# A minibinder against an abortive phage infection protein

The target is an abortive phage infection protein from Eubacteriales, possibly a single domain of it: MQTWCYILPDTVHDDMYTMMLRSDKIVFSHETLFLNGLSERTHFIHTVTVLSNTALPNSLKGEYICFYVKPELHNIGIIEKSTPLGNIVRCYNVERTICDFLRCRNRCDDETVISAIKNYAVYDKKDLNLLSVYAKQFKVANELKKYLEVLL

The starting design is a 64-residue minibinder: MSKKKADDDDDDFDDDELDDMLRALFELLELKERGFMSPSELKKLFDEFLRRRRERERERERRQ

In silico complex, binder last:
Amino acid sequence: MQTWCYILPDTVHDDMYTMMLRSDKIVFSHETLFLNGLSERTHFIHTVTVLSNTALPNSLKGEYICFYVKPELHNIGIIEKSTPLGNIVRCYNVERTICDFLRCRNRCDDETVISAIKNYAVYDKKDLNLLSVYAKQFKVANELKKYLEVLL
Amino acid sequence: MSKKKADDDDDDFDDDELDDMLRALFELLELKERGFMSPSELKKLFDEFLRRRRERERERERRQ
């Protein structure tokens, strides 16, 4: 891993883009739903997902919340979105993100997981066939059913 | 369907069954979140969904 690039004090800093430049293995995940328009929440600490065998630099610790995923699942649902400052970053589509919340539910706030599911339910661009495919691949179909039944 | 293993919870769903379940449950949740349906009306529709699911399960047990 190369040394971090320094950013000049008078330059507008895009934390999301800078983090992605420091590692090509990072995909923004979970609470980055605001990039897809599902949340208006501004996140102070960013959430990323990396391959389970990835070693990230110690200098990055404390700058993000990190989840790990198997190689077979890492690339499923990757899309590109603009950060608020206009740079292109990799994140996951909304269907994959629902599965990530369910897969990682023991490390996520319950209110955040429930909010994501409720927001998805009223999301006009939702693709339930795609969600079904991903739920099987991520082995979270039964857990998704449980959340939906509690919310009804 | 006859090839599912008992030790994998997510393999208990037929692909078509999962699709139908997600469509039904997310449609009900959308109606609830948008305020288009009273709690009693929603409960009736959810109970009907559960009834149809139990009927499909009984038909599978008869090996049809």

The site is a mostly helical stretch at the end of the target chain. Target residues I117, Y120, A121, L128, L131, L144 and L148 form a hydrophobic patch, with V122, D124 and K126 to one side and K145, E149 and the terminal L152 to the other. The binder lays its first helix across the patch, and its second helix passes the target's terminus. Below, residues numbered above 100 always belong to the target, and the rest to the binder.

All structures and binding outcomes here are computed predictions, with no measured affinities behind them. Each variant is built on and compared with the baseline, the best design up to that point.

## The edges of the site

The first variant is L42V, in the second helix, where the leucine has no stable contact with the target. It is predicted to strengthen binding and becomes the baseline. V42 packs against L152, binder K32 gains packing and a backbone hydrogen bond there, and binder L25 reaches K145, while binder L28 and L29 draw away from L152. The shorter side chain may let the target's terminus settle differently between the helices.

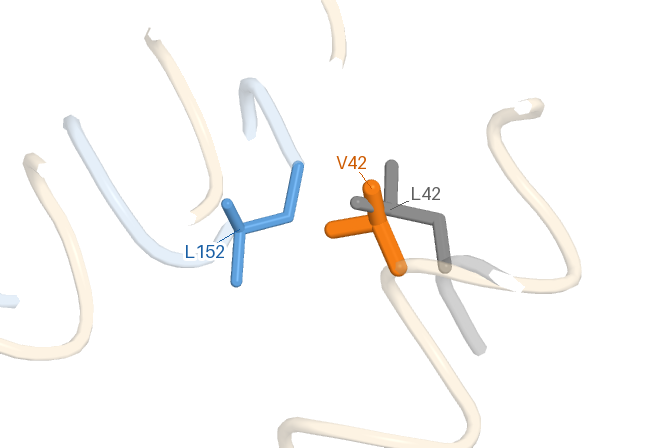
L42V beside target L152, with the old side chain in gray, the new one in orange and the target in blue. These views use one predicted model apiece and draw its polar contacts as dashes; only those that persist from model to model count as bonds in the text.

L18D replaces a leucine early in the first helix that lies against K136 and A141. Predicted binding is about the same, and the baseline stays. The aspartate finds no lasting partner, even in K136, which suggests that the leucine's packing contributes little.

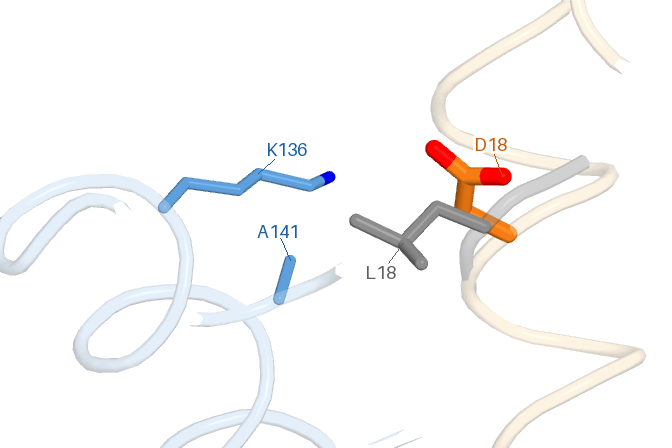
L18D with target K136 and A141.

## Along the first helix

L28N+L29F alters two neighbours: L28 only grazes L152, while L29 packs against A121 and L151. The model predicts far weaker binding and cannot place the binder with confidence. Phenylalanine may be too bulky for the space, and asparagine is a poor helix former, but the two effects cannot be separated.

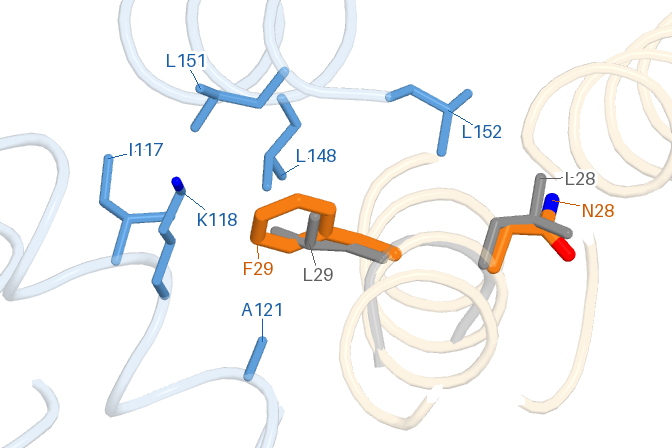
L28N+L29F with target I117, K118, A121, L148, L151 and L152.

At the far end of the helix, R34V replaces an arginine that packs on V122, hydrogen-bonds to its backbone and forms a salt bridge with D124. This is predicted to weaken binding. Valine merely brushes V122, and the loss of both polar links is the likely cost.

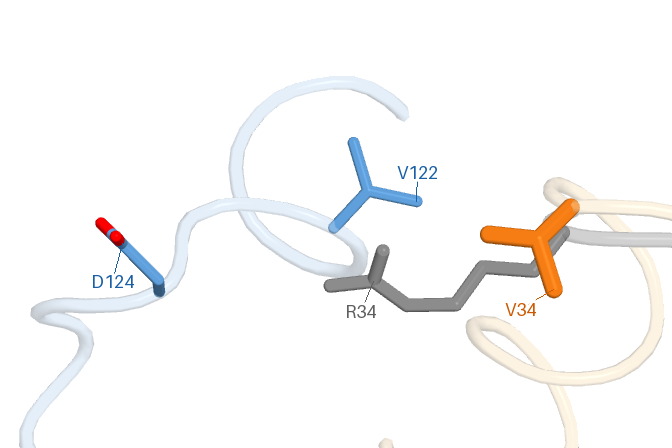
R34V with target V122 and D124.

L18H revisits the leucine against K136 and A141. No real change in binding is predicted, and the baseline keeps leucine. Histidine, like aspartate, makes no persistent contact, so the position appears tolerant.

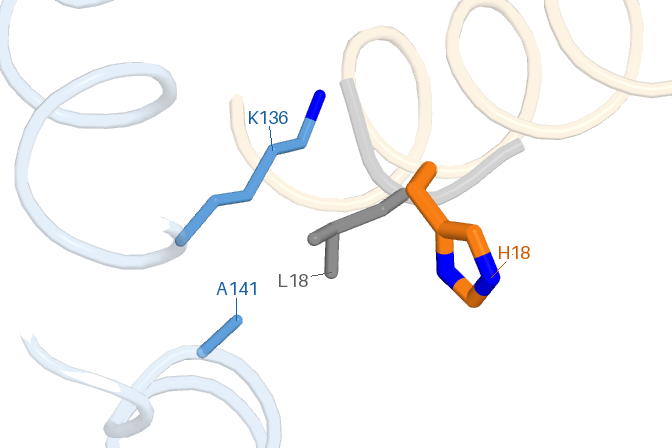
L18H with target K136 and A141.

L25R puts a charge where leucine packs against K145, L148, E149 and L152. Predicted binding weakens. The arginine keeps most of that packing and forms a salt bridge with E149, but binder K32 loses its hold on L152. The new ion pair probably does not repay placing a long, charged group beside K145 and the hydrophobic patch.

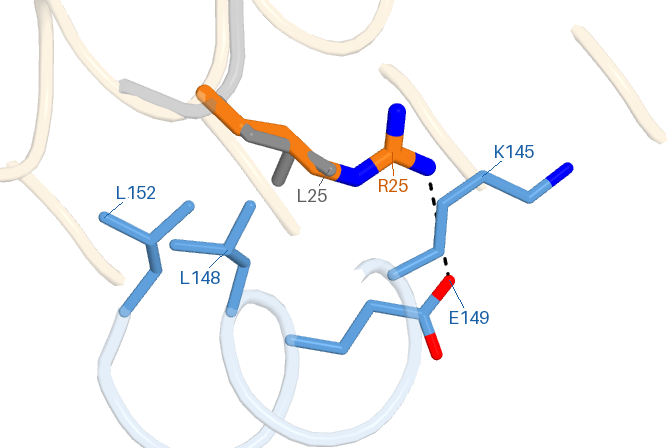
L25R with target K145, L148, E149 and L152.

E33G removes a side chain that rests on K118, and is predicted to weaken binding. Glycine makes only a faint contact with V122, and K32 again lets go of L152. Besides giving up the K118 contact, glycine may loosen this end of the helix.

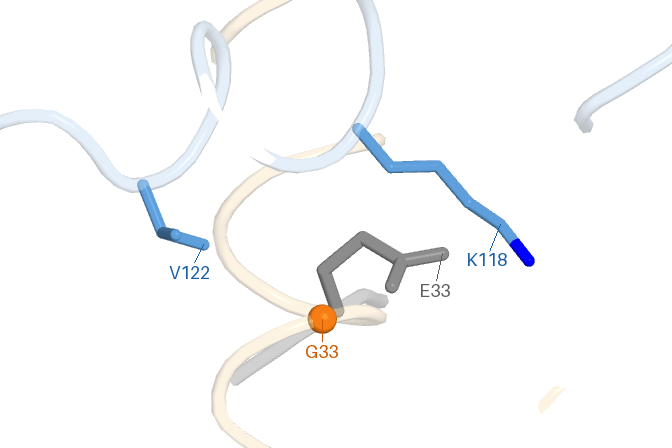
E33G with target K118 and V122.

M21Y+L25R combines the arginine at 25, in place of the leucine spanning K145, L148, E149 and L152, with a replacement of the methionine on K145. The prediction is again for weaker binding. Y21 still packs on K145, but R25 now touches only L148 and L152, with no salt bridge. Since L25R is unfavorable alone, the tyrosine's own effect is unclear.

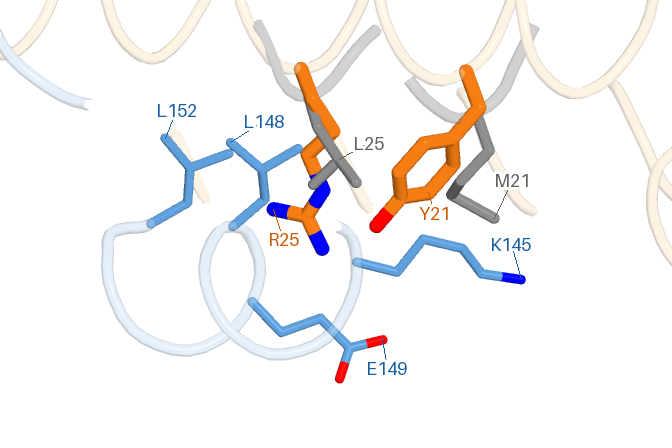
M21Y+L25R with target K145, L148, E149 and L152.

## The flanks and the central patch

R34L+F46M changes both flanks: the arginine that engages V122 and D124, and a second-helix phenylalanine lying on E149 and L152. Together they are predicted to weaken binding. M46 keeps the phenylalanine's partners, while L34 packs on V122 without the hydrogen bond or salt bridge. That echoes R34V and suggests that packing cannot stand in for the polar links, though M46 may also contribute.

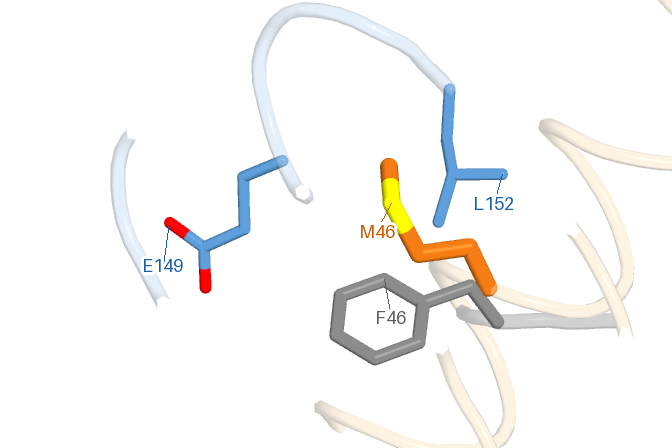
F46M with target E149 and L152.

M21S shortens the side chain that lies against K145. Binding is predicted to weaken. Serine scarcely reaches the lysine, and binder K32 and V42 both stop packing on L152. Methionine probably helps by covering the nonpolar stem of K145.

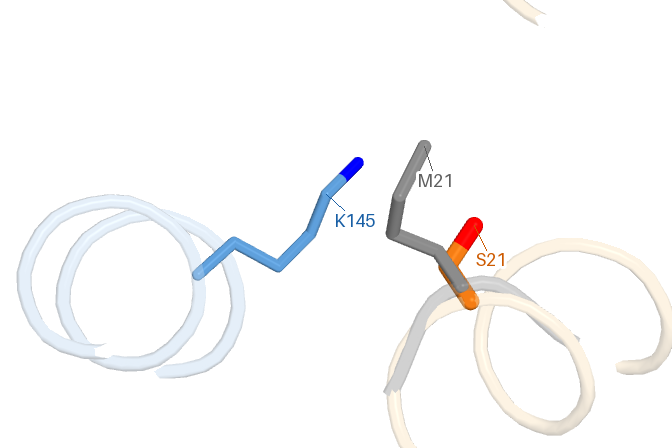
M21S with target K145.

F26A+E33D replaces the phenylalanine seated among I117, Y120, A121, L128, L131, L144 and L148, along with the glutamate on K118. Predicted binding falls sharply, and no reliable bound arrangement emerges. Emptying the hydrophobic patch is the most plausible cause, although neither replacement is tested alone and the shorter aspartate could add to the loss.

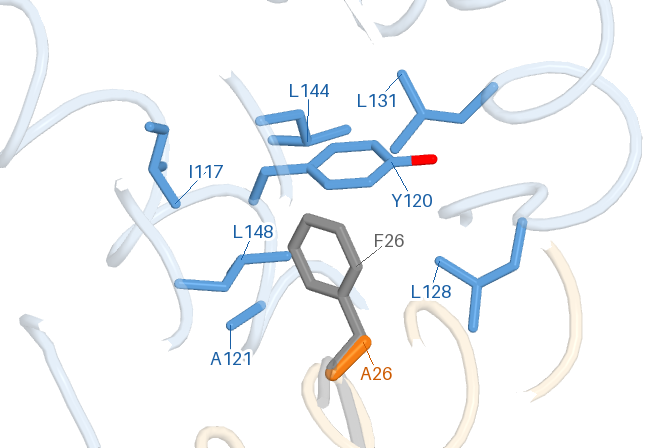
F26A overlaid on the baseline pose, with target I117, Y120, A121, L128, L131, L144 and L148.

## Around target L152 and K126

L28Q replaces the leucine that lightly touches L152, and is predicted to weaken binding. Glutamine actually packs on L152, but binder D19 and R23 lose their hydrogen bonds to S132 and N129, and L25 leaves K145. The local contact does not explain the result.

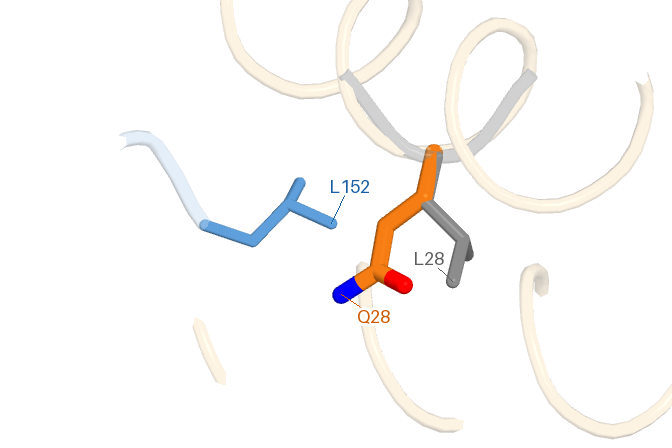
L28Q with target L152.

L28D puts an acid in place of the same leucine at the margin of L152. Here too the model expects weaker binding. Aspartate also packs on L152, while the D19 hydrogen bond and L25's contact with K145 again disappear. Every variant with a polar residue at 28 does worse, so leucine may help by supporting the binder's own structure.

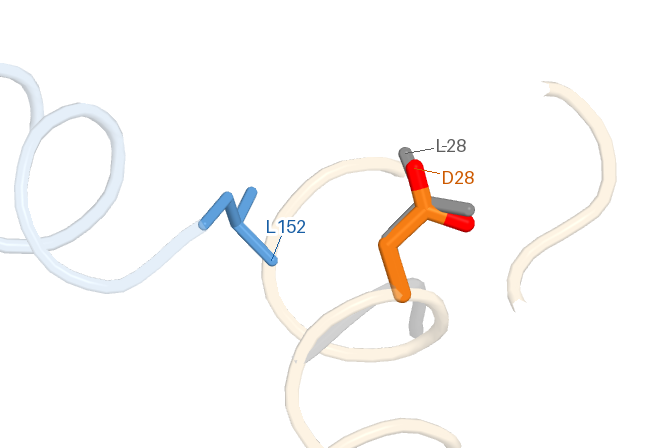
L28D with target L152.

E30M replaces a glutamate that packs on A121 and V122 and forms a salt bridge with K126. Predicted binding is essentially unchanged, and the baseline keeps glutamate. Methionine retains the packing without the salt bridge, suggesting that the charge is dispensable when a side chain covers the same surface.

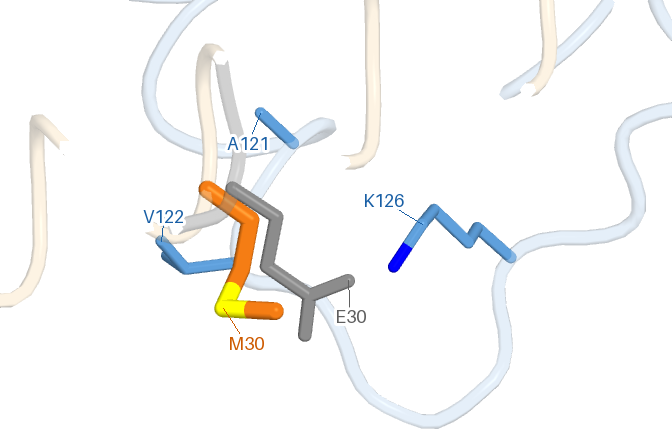
E30M with target A121, V122 and K126.

## The second helix and the binder's N-terminus

P39S+F46Y replaces a proline with no stable target contact and the phenylalanine on E149 and L152. The pair is predicted to strengthen binding and joins L42V in the baseline. S39 hydrogen-bonds to the backbone of L152, Y46 keeps the ring packing and adds a hydrogen bond to E149, and binder K43 now packs on L152. Both new hydroxyls appear to find partners at no cost in packing, but neither replacement can be credited alone.

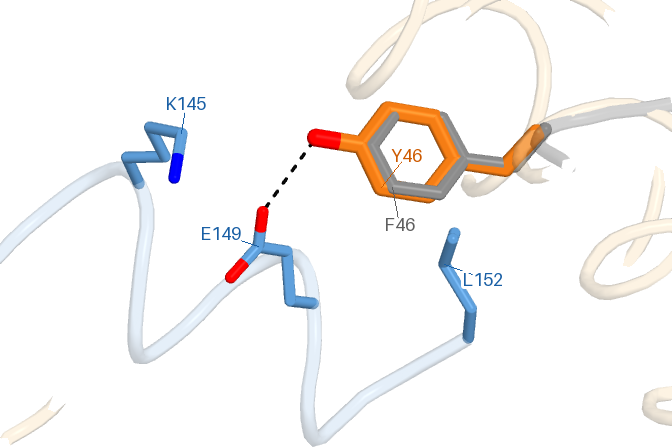
F46Y with target K145, E149 and L152.

S2D+K43R changes a serine near the binder's N-terminus, which has no regular contact with the target, and the lysine on L152. Binding is predicted to stay about level, so neither is kept. D2 also finds no partner, while R43 keeps the packing and adds a hydrogen bond to the L152 backbone. That bond may add little where S39 and K32 already supply partners.

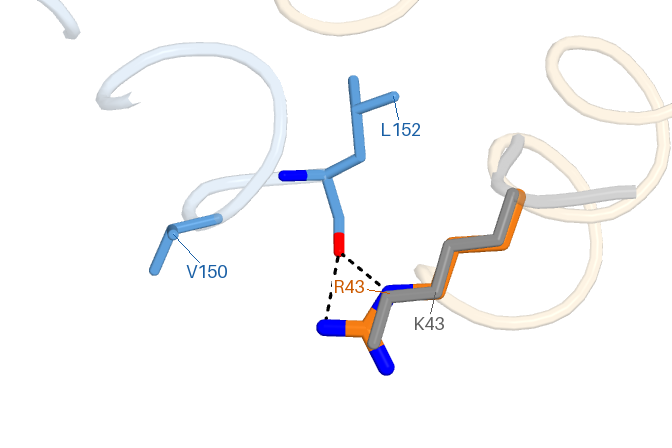
K43R with target V150 and L152.

## What the target wants from a binder

The best design carries P39S+L42V+F46Y. It has a confidently modelled interface and is predicted to bind far better than the starting design.

Its sequence is: MSKKKADDDDDDFDDDELDDMLRALFELLELKERGFMSSSEVKKLYDEFLRRRRERERERERRQ

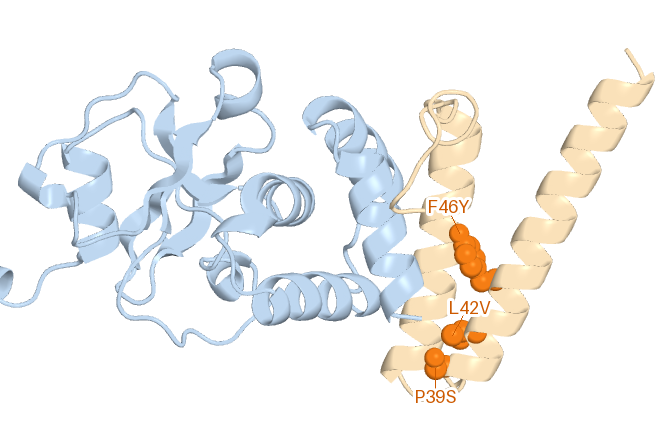
The final complex, with the target in pale blue, the binder in pale orange and the side chains that differ from the start as orange spheres.

The predictions favor a hydrophobic face on the first helix, with the aromatic F26 in the central patch and leucines at binder positions 22, 25 and 29 around it. The evidence for F26 and L29 comes from paired replacements, and that for L22 from its contacts alone. Beside this core, they favor methionine over serine against K145, leucine at 28, glutamate at 33 against K118, and arginine at 34 to reach both the V122 backbone and D124.

The predicted gains all come from the second helix, around target E149 and L152. The favored arrangement is a compact valine at 42, with serine at 39 and tyrosine at 46 supplying hydrogen bonds. Binder positions 18 and 30 tolerate the replacements tried, as do 2 and 43 when changed together.

The predictions argue against arginine at 25, polar residues at 28, glycine at 33 and aliphatic residues at 34. Shrinking F26 and enlarging L29 are also best avoided, since each is part of a variant with a large predicted loss. An added salt bridge or hydrogen bond does not by itself improve predicted binding, and it needs weighing against the contacts lost elsewhere.